# Nanobody recognition of a Bacteroidota methyltransferase

The target was a type 11 methyltransferase from Bacteroidota, possibly just one domain of it.

Target sequence: MVRVFKTNITDTNLADEFIDSIHLNFSNYIANFDLEDCDNILRIESFNNEICRDSIINLLAEKGFYAEELPD

Starting nanobody (VHH): QVQLVESGGGLVQAGGSLRLSCAASRRLSRYYLIAWFRQAPGKEREFVAKIILRNDITTYGDSVKGRFTISRDKGKNTVYLQMDSLKPEDTAVYYCAAFNLILLRGNDKYFSYWGQGTQVTVSS

Computed backbone of the complex, before any changes:
């Protein structure tokens, strides 16, 4: 399963921090940022079956950042 | 482009050990994650273990935690999976994959690379 989020993350050091946090909290997720995209895309892939959308949104919000799931 | 080649698979008795290797055709940057997956016949691909190259953070699937260890040799562009206390349920084709965690202008445009797989068979 894949979920794609628009974010306001533009800094690679912040992206690294969120990548580490996602991977530690959700061992079955593979998270990547596309910072070349104007929407600063966060892509989450799960090889287990589920991706908790609200957990990803809340994780960014706790640090004052934003994520919005994009429609397919 | 990156080519990944797995080796070290084979036949082993239950309770035994194997060490798998994943060799990359070139040095991967700190922006990559290397992961092991496995797939048994008639089953979906299962996450096994992953390591972030920037800081060596590792995580494991619940079914292998405490028995398998992922590590790497920076000098050889190689990631290892040490598999201890093997069970017949560990029988599968094991794949290594590399994931580009931050896509930037001038970076590799591919999100992921996958190896061909290596067979591990654990007999009772």
């Amino acid at each position: 399963m894949v979920r794609v989020f628009k974010t306001n993350i533009t800094d690679t050091n912040l992206a690294d921090e969120f990548i580490d946090s996602i991977h530690l909290n959700f061992s079955n997720y593979i998270a990547n940022f596309d910072l070349e995209d104007c929407d600063n895309i966060l892509r989450i892939e799960s090889f287990n079956n589920e991706i908790c959308r609200d957990s990803i949104i809340n994780l960014l919000a706790e640090k004052g950042f934003y994520a919005e799931e994009l429609p397919d | 482009q990156v080519q990944l080649v797995e080796s070290g698979g084979g036949l082993v008795q239950a309770g035994g050990s194997l060490r798998l290797s994943c060799a990359a055709s070139r040095r991967l940057s700190r922006y990559y994650l290397i992961a092991w997956f496995r797939q048994a016949p008639g089953k979906e691909r299962e996450f096994v273990a992953k390591i972030i190259l920037r800081n060596d953070i590792t995580t494991y699937g619940d079914s292998v935690k405490g028995r398998f260890t992922i590590s790497r040799d920076k000098g050889k562009n190689t990631v290892y999976l040490q598999m201890d206390s093997l069970k017949p349920e560990d029988t599968a084709v094991y794949y290594c994959a590399a994931f580009n965690l931050i896509l930037l202008r001038g970076n590799d445009k591919y999100f992921s690379y996958w190896g061909q797989g290596t067979q591990v068979t654990v007999s009772s």

Numbering is sequential along each chain and follows no antibody scheme. The site on the target comprised a helical face from T12 to L24, a strand from I30 to D34, the nearby strand residues R43 and E45, and adjoining loops. The nanobody's CDR2 met the helix, its CDR3 paired backbone to backbone with target F33 and L35, and its framework covered target S27, N28 and F47.

Nothing here was measured: the structures were predicted, and each effect on binding reflects a model's assessment of the interface.

## Trial 1: L101T

L101T, in CDR3, was predicted to strengthen binding. Leucine had lain against target I19 and H23. Threonine gave up H23 but kept I19 and the backbone hydrogen bond to target F33. Elsewhere, binder I102 shifted from target I19 to A15, and binder Y31 reached target T12, suggesting that the smaller residue let the loops settle differently. This became the working design.

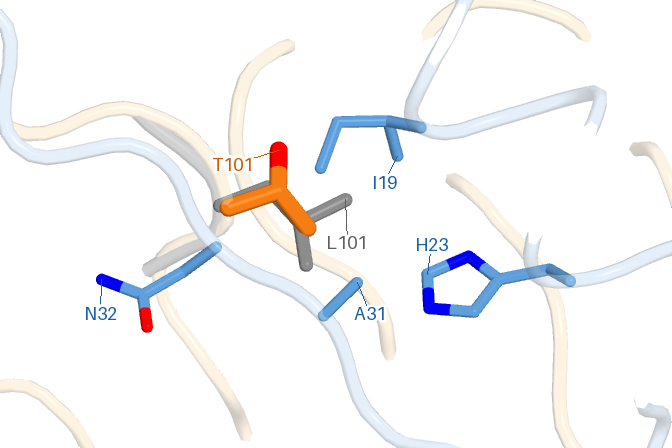
L101T beside target I19, H23, A31 and N32, with the old side chain gray, the new one orange and target residues blue. Here and below, any dashes link polar atoms that lie close in one sampled model; the text counts only contacts that most of the models share.

## Trial 2: L104F

With L104F in CDR3, predicted binding was essentially unchanged. Leucine had only grazed target T12, L35 and E36. The ring rested against T12, while binder F99 lost contact with target F47. The mutation was not kept.

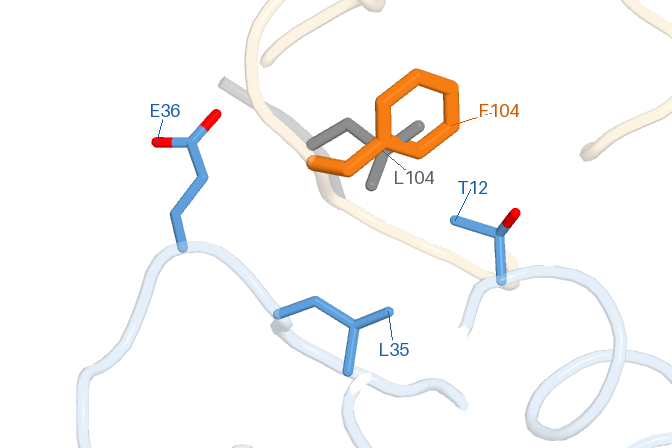
L104F with target T12, L35 and E36.

## Trial 3: T59I

The CDR2 mutation T59I was expected to enhance affinity. Threonine had touched target L24 and S27 and hydrogen-bonded to the S27 backbone. Isoleucine lost that bond but retained both neighbours and added target H23. Nonpolar coverage at this end of the helix may have been worth more than the hydroxyl. T59I joined the working design.

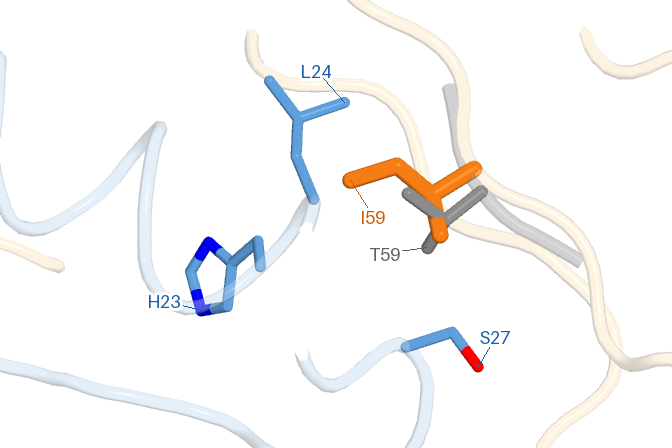
T59I with target H23, L24 and S27.

## Trial 4: L103S

L103S, in CDR3, made little difference to predicted binding. Serine preserved leucine's contact with target D34 and its backbone bonds to target F33 and L35, and added a hydrogen bond to target N32. The main chain probably did much of the work here. Leucine was retained.

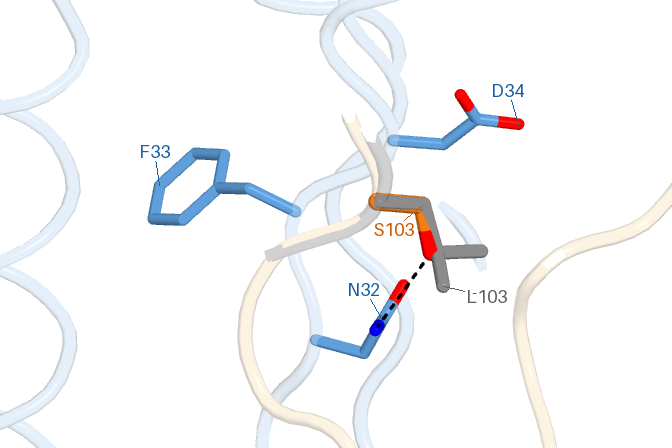
L103S with target N32, F33 and D34.

## Trial 5: F99R, T101L and F111R

Together, the CDR3 mutations F99R, T101L and F111R were predicted to weaken binding. R99 lost the ring's contact with target F47 and formed a salt bridge to target E45, but lay close to the like charge of target R43. L101 regained target H23, while R111 lost phenylalanine's hold on target N32 and R43. This trial alone could not apportion the cost, and the set was discarded.

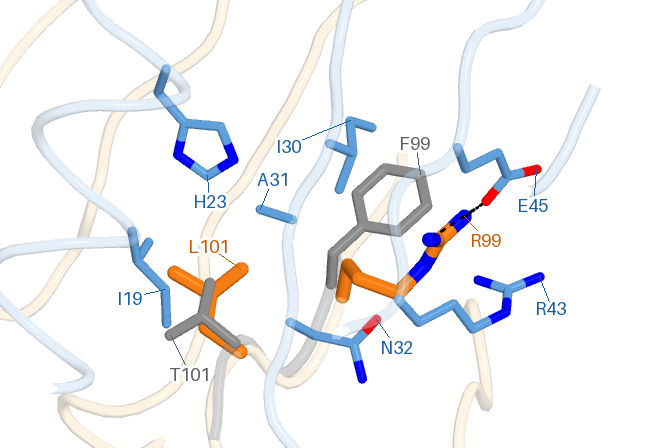
T101L and F99R with target I19, H23, I30, R43 and E45.

## Trial 6: I52V, N100H and R105Q

Combining I52V in CDR2 with N100H and R105Q in CDR3 left predicted binding about the same. V52 drew back from target D20, H100 merely skimmed the target strand as asparagine had, and Q105 lost arginine's close contact and backbone bond with target E36. Those contacts were perhaps dispensable, or offset by gains elsewhere. The working design stood.

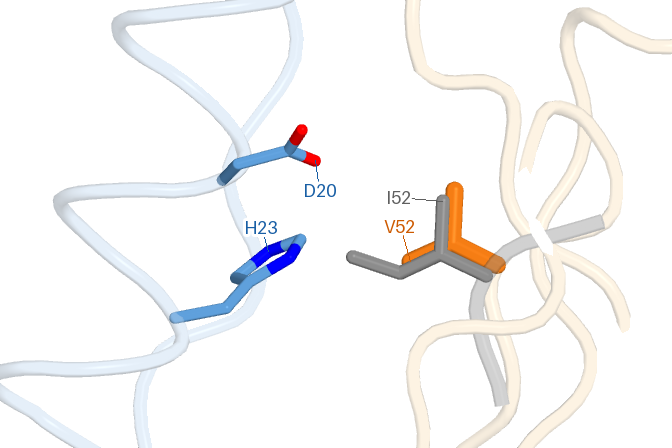
I52V with target D20 and H23.

## Trial 7: F99R

On its own, F99R was expected to reduce affinity. Phenylalanine had spanned target I30 and F47. Arginine kept only I30 of that pair and again bridged to target E45 beside the positive R43. The salt bridge apparently could not repay lost aromatic packing and likely repulsion, which may also explain some of trial 5. F99 stayed.

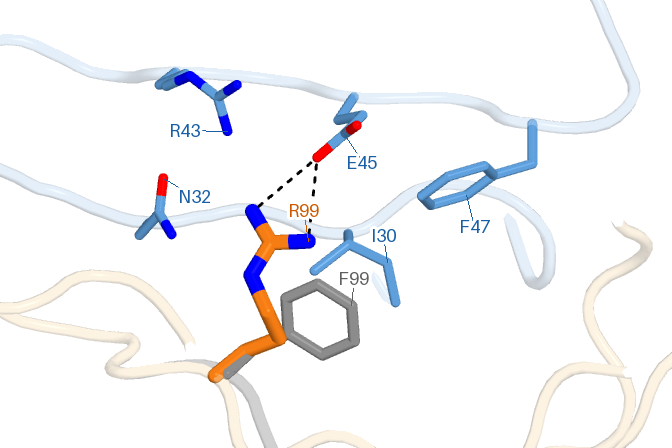
F99R with target I30, N32, R43, E45 and F47.

## Trial 8: L104Y

L104Y was expected neither to help nor to hurt appreciably. Tyrosine kept leucine's contact with target L35 and added target T12, which binder Y31 in turn released. As with phenylalanine, a larger side chain seemed only to redistribute contacts, and it was not adopted.

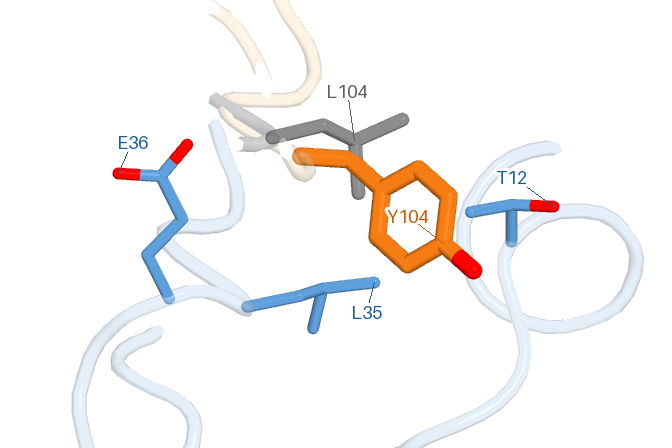
L104Y with target T12, L35 and E36.

## Trial 9: T101F

The T101F variant was expected to be a far weaker binder. Like threonine, the ring touched target I19 and left the backbone bond to target F33 intact, and it also reached target N32. These contacts did not explain so large a loss. Crowding between helix and strand was plausible, given that leucine had also fared worse than threonine. T101 remained.

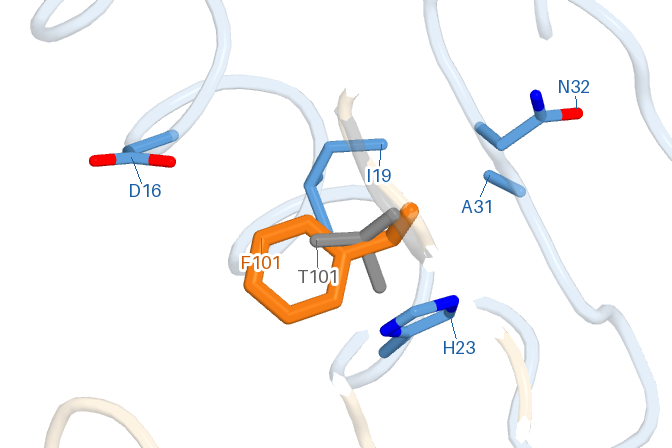
T101F with target D16, I19, H23, A31 and N32.

## Trial 10: I52V, R54T and T101V

I52V and R54T in CDR2, with T101V in CDR3, were predicted to weaken binding greatly. R54 had formed salt bridges to target D16 and D20 and a hydrogen bond to the D16 backbone, whereas T54 scarcely reached D16. V52 loosened from target D20, and V101 reproduced threonine's contacts. Lost charge pairing was the likeliest cause, although R54T was never tested alone. All three were dropped.

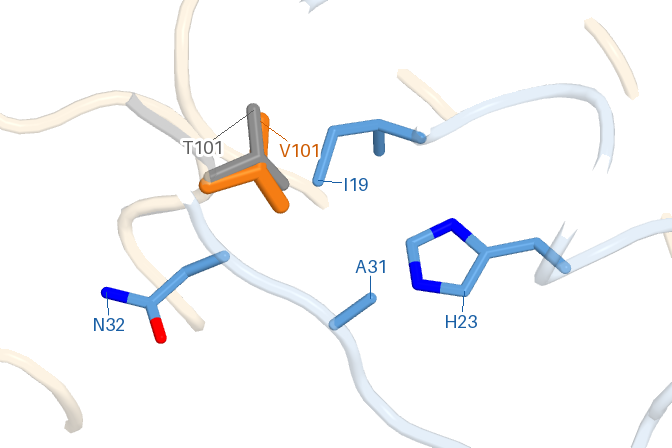
T101V with target I19, H23, A31 and N32.

## Trial 11: L33A, I59T and F111I

With L33A in CDR1, I59T in CDR2 and F111I in CDR3, predicted binding was sharply reduced. A33 lost leucine's faint contact with target H23 and I30. T59 only brushed the patch isoleucine had covered, and I111 left target R43 and hardly met N32. The whole pose shifted, perhaps because several supports shrank at once. None was kept.

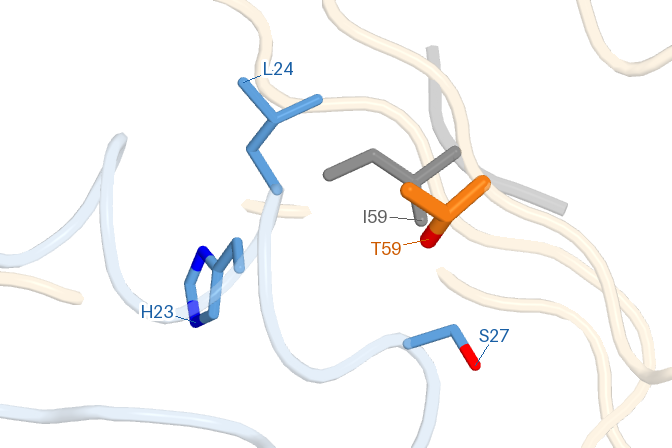
I59T with target H23, L24 and S27.

## Trial 12: I102T

The CDR3 mutation I102T had little effect on predicted affinity. Isoleucine had touched target A15, D16 and L35, and threonine retained only L35. This position's contacts with the helix therefore seemed to contribute little. The working design kept isoleucine.

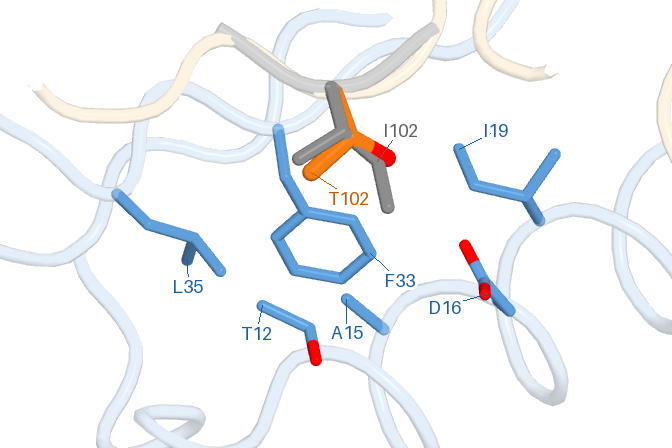
I102T with target T12, A15, D16, I19, F33 and L35.

## Trial 13: L103F, K109R and F111Y

A variant carrying L103F, K109R and F111Y, all in CDR3, was expected to be a stronger binder. F103 kept leucine's backbone bonds and contact with target D34 while extending over target N32. K109 had lacked a stable partner, but R109 formed salt bridges to target D34 and E36. Y111 preserved the ring's packing against target N32 and R43 and added hydrogen bonds to target R43 and E45.

Each mutation plausibly suited this polar surface, though none could be credited separately. All three entered the working design.

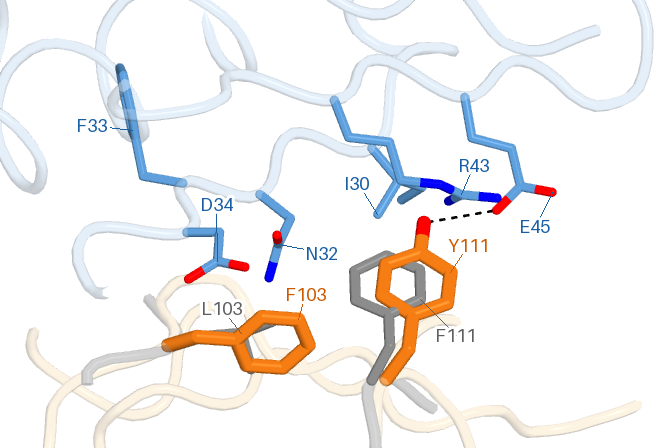
L103F and F111Y with target N32, F33, D34, R43 and E45.

## Trial 14: I59D, T101V and R105I

I59D, T101V and R105I together were expected to hurt binding. D59 hydrogen-bonded to target S27 but abandoned isoleucine's packing against target H23, L24 and S27. V101 and I105 kept their predecessors' contacts. Placing a charge beside target L24 was thus the leading suspect, though not an isolated one. The set was rejected.

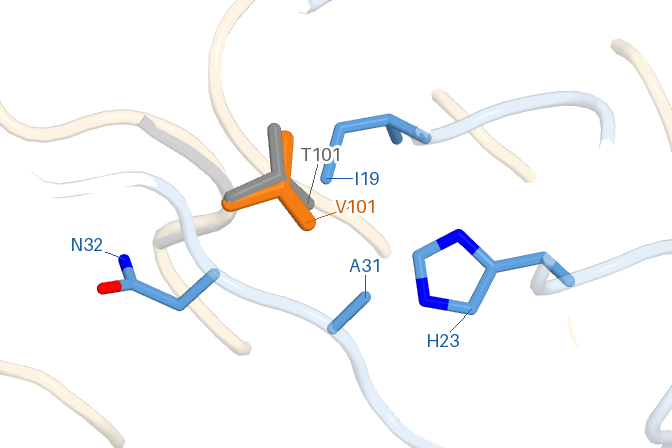
T101V near target I19, H23, A31 and N32.

## Trial 15: F99G, T101G and Y111V

The combination of F99G, T101G and Y111V was expected to reduce affinity severely. The replaced residues had engaged target I30 and F47, I19, and N32, R43 and E45, respectively. The variant could not be placed reliably on the target, so its contacts were unknown. Removing rings and adding glycines may have stripped CDR3 of both packing and shape. The working design was unaltered.

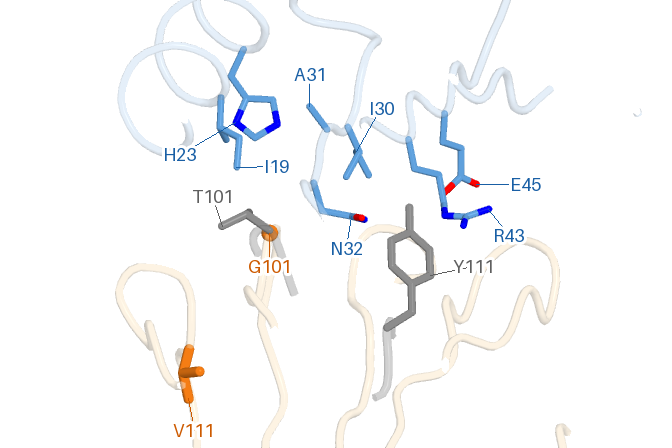
T101G and Y111V with target I19, H23, N32, R43 and E45.

## Trial 16: F103Y

After F103Y, predicted binding was much as before. Tyrosine matched phenylalanine's contacts with target N32 and D34 and kept the backbone bonds, although binder Y111 slipped off N32. The added hydroxyl found no evident partner, and F103 stayed.

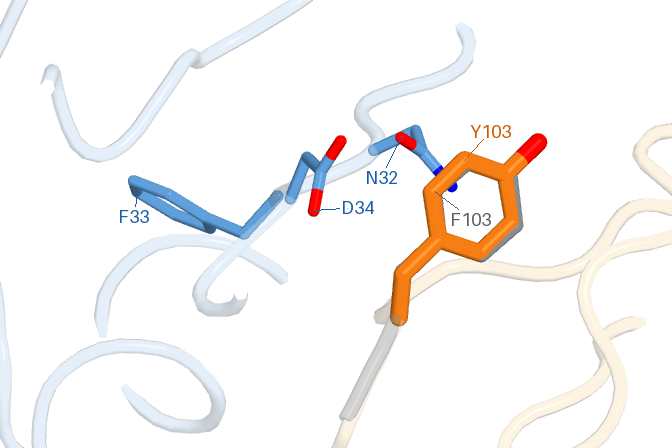
F103Y with target N32, F33 and D34.

## Trial 17: L104G

L104G was predicted to be roughly neutral for binding. Glycine gave up leucine's contacts with target T12 and L35, and binder R105 moved from target E36 to a hydrogen bond with T12. Alongside the aromatic variants, this suggested that the side chain at 104 mattered little. The mutation was not carried forward.

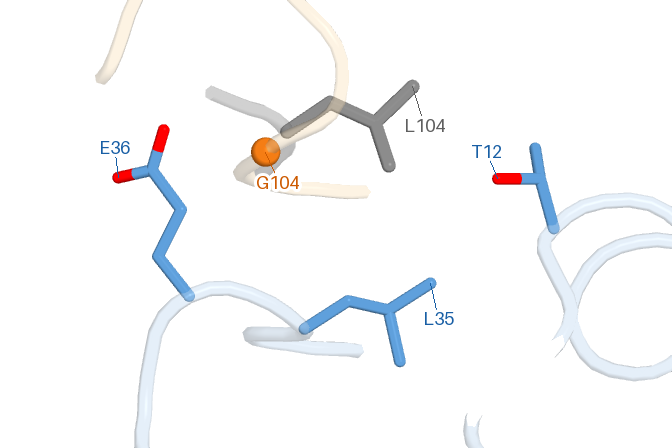
L104G with target T12, L35 and E36.

## The resulting design and what the site favors

The best design was that of trial 13, carrying T59I, L101T, L103F, K109R and F111Y. It was expected to be a far stronger binder than the starting nanobody, and its interface was modelled with confidence.

Final sequence: QVQLVESGGGLVQAGGSLRLSCAASRRLSRYYLIAWFRQAPGKEREFVAKIILRNDITIYGDSVKGRFTISRDKGKNTVYLQMDSLKPEDTAVYYCAAFNTIFLRGNDRYYSYWGQGTQVTVSS

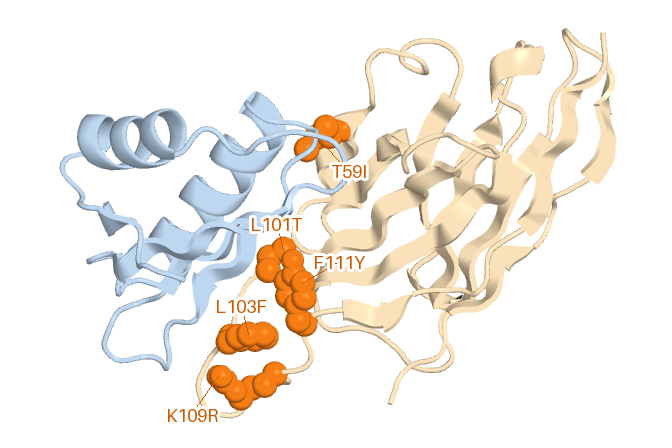
The final complex, with the target pale blue, the binder pale orange and side chains that differ from the start as orange spheres.

The predictions favor a CDR3 whose backbone at 101 and 103 pairs with target F33 and L35, with compact threonine at 101 against target I19. They favor nonpolar side chains on either side: isoleucine at 59 over target H23 and L24, and phenylalanine at 99 over target I30 and F47.

On the evidence of combined mutations only, they also favor arginines facing the acidic patches, at 54 for target D16 and D20 and at 109 for target D34 and E36, together with a ring at 103 and tyrosine at 111 reaching target R43 and E45. Binder positions 102 to 104 tolerated every single mutation tried.

The changes to avoid, by these predictions, are bulk at 101, arginine at 99 beside target R43, probably a charge at 59, and shrinking several interface side chains at once.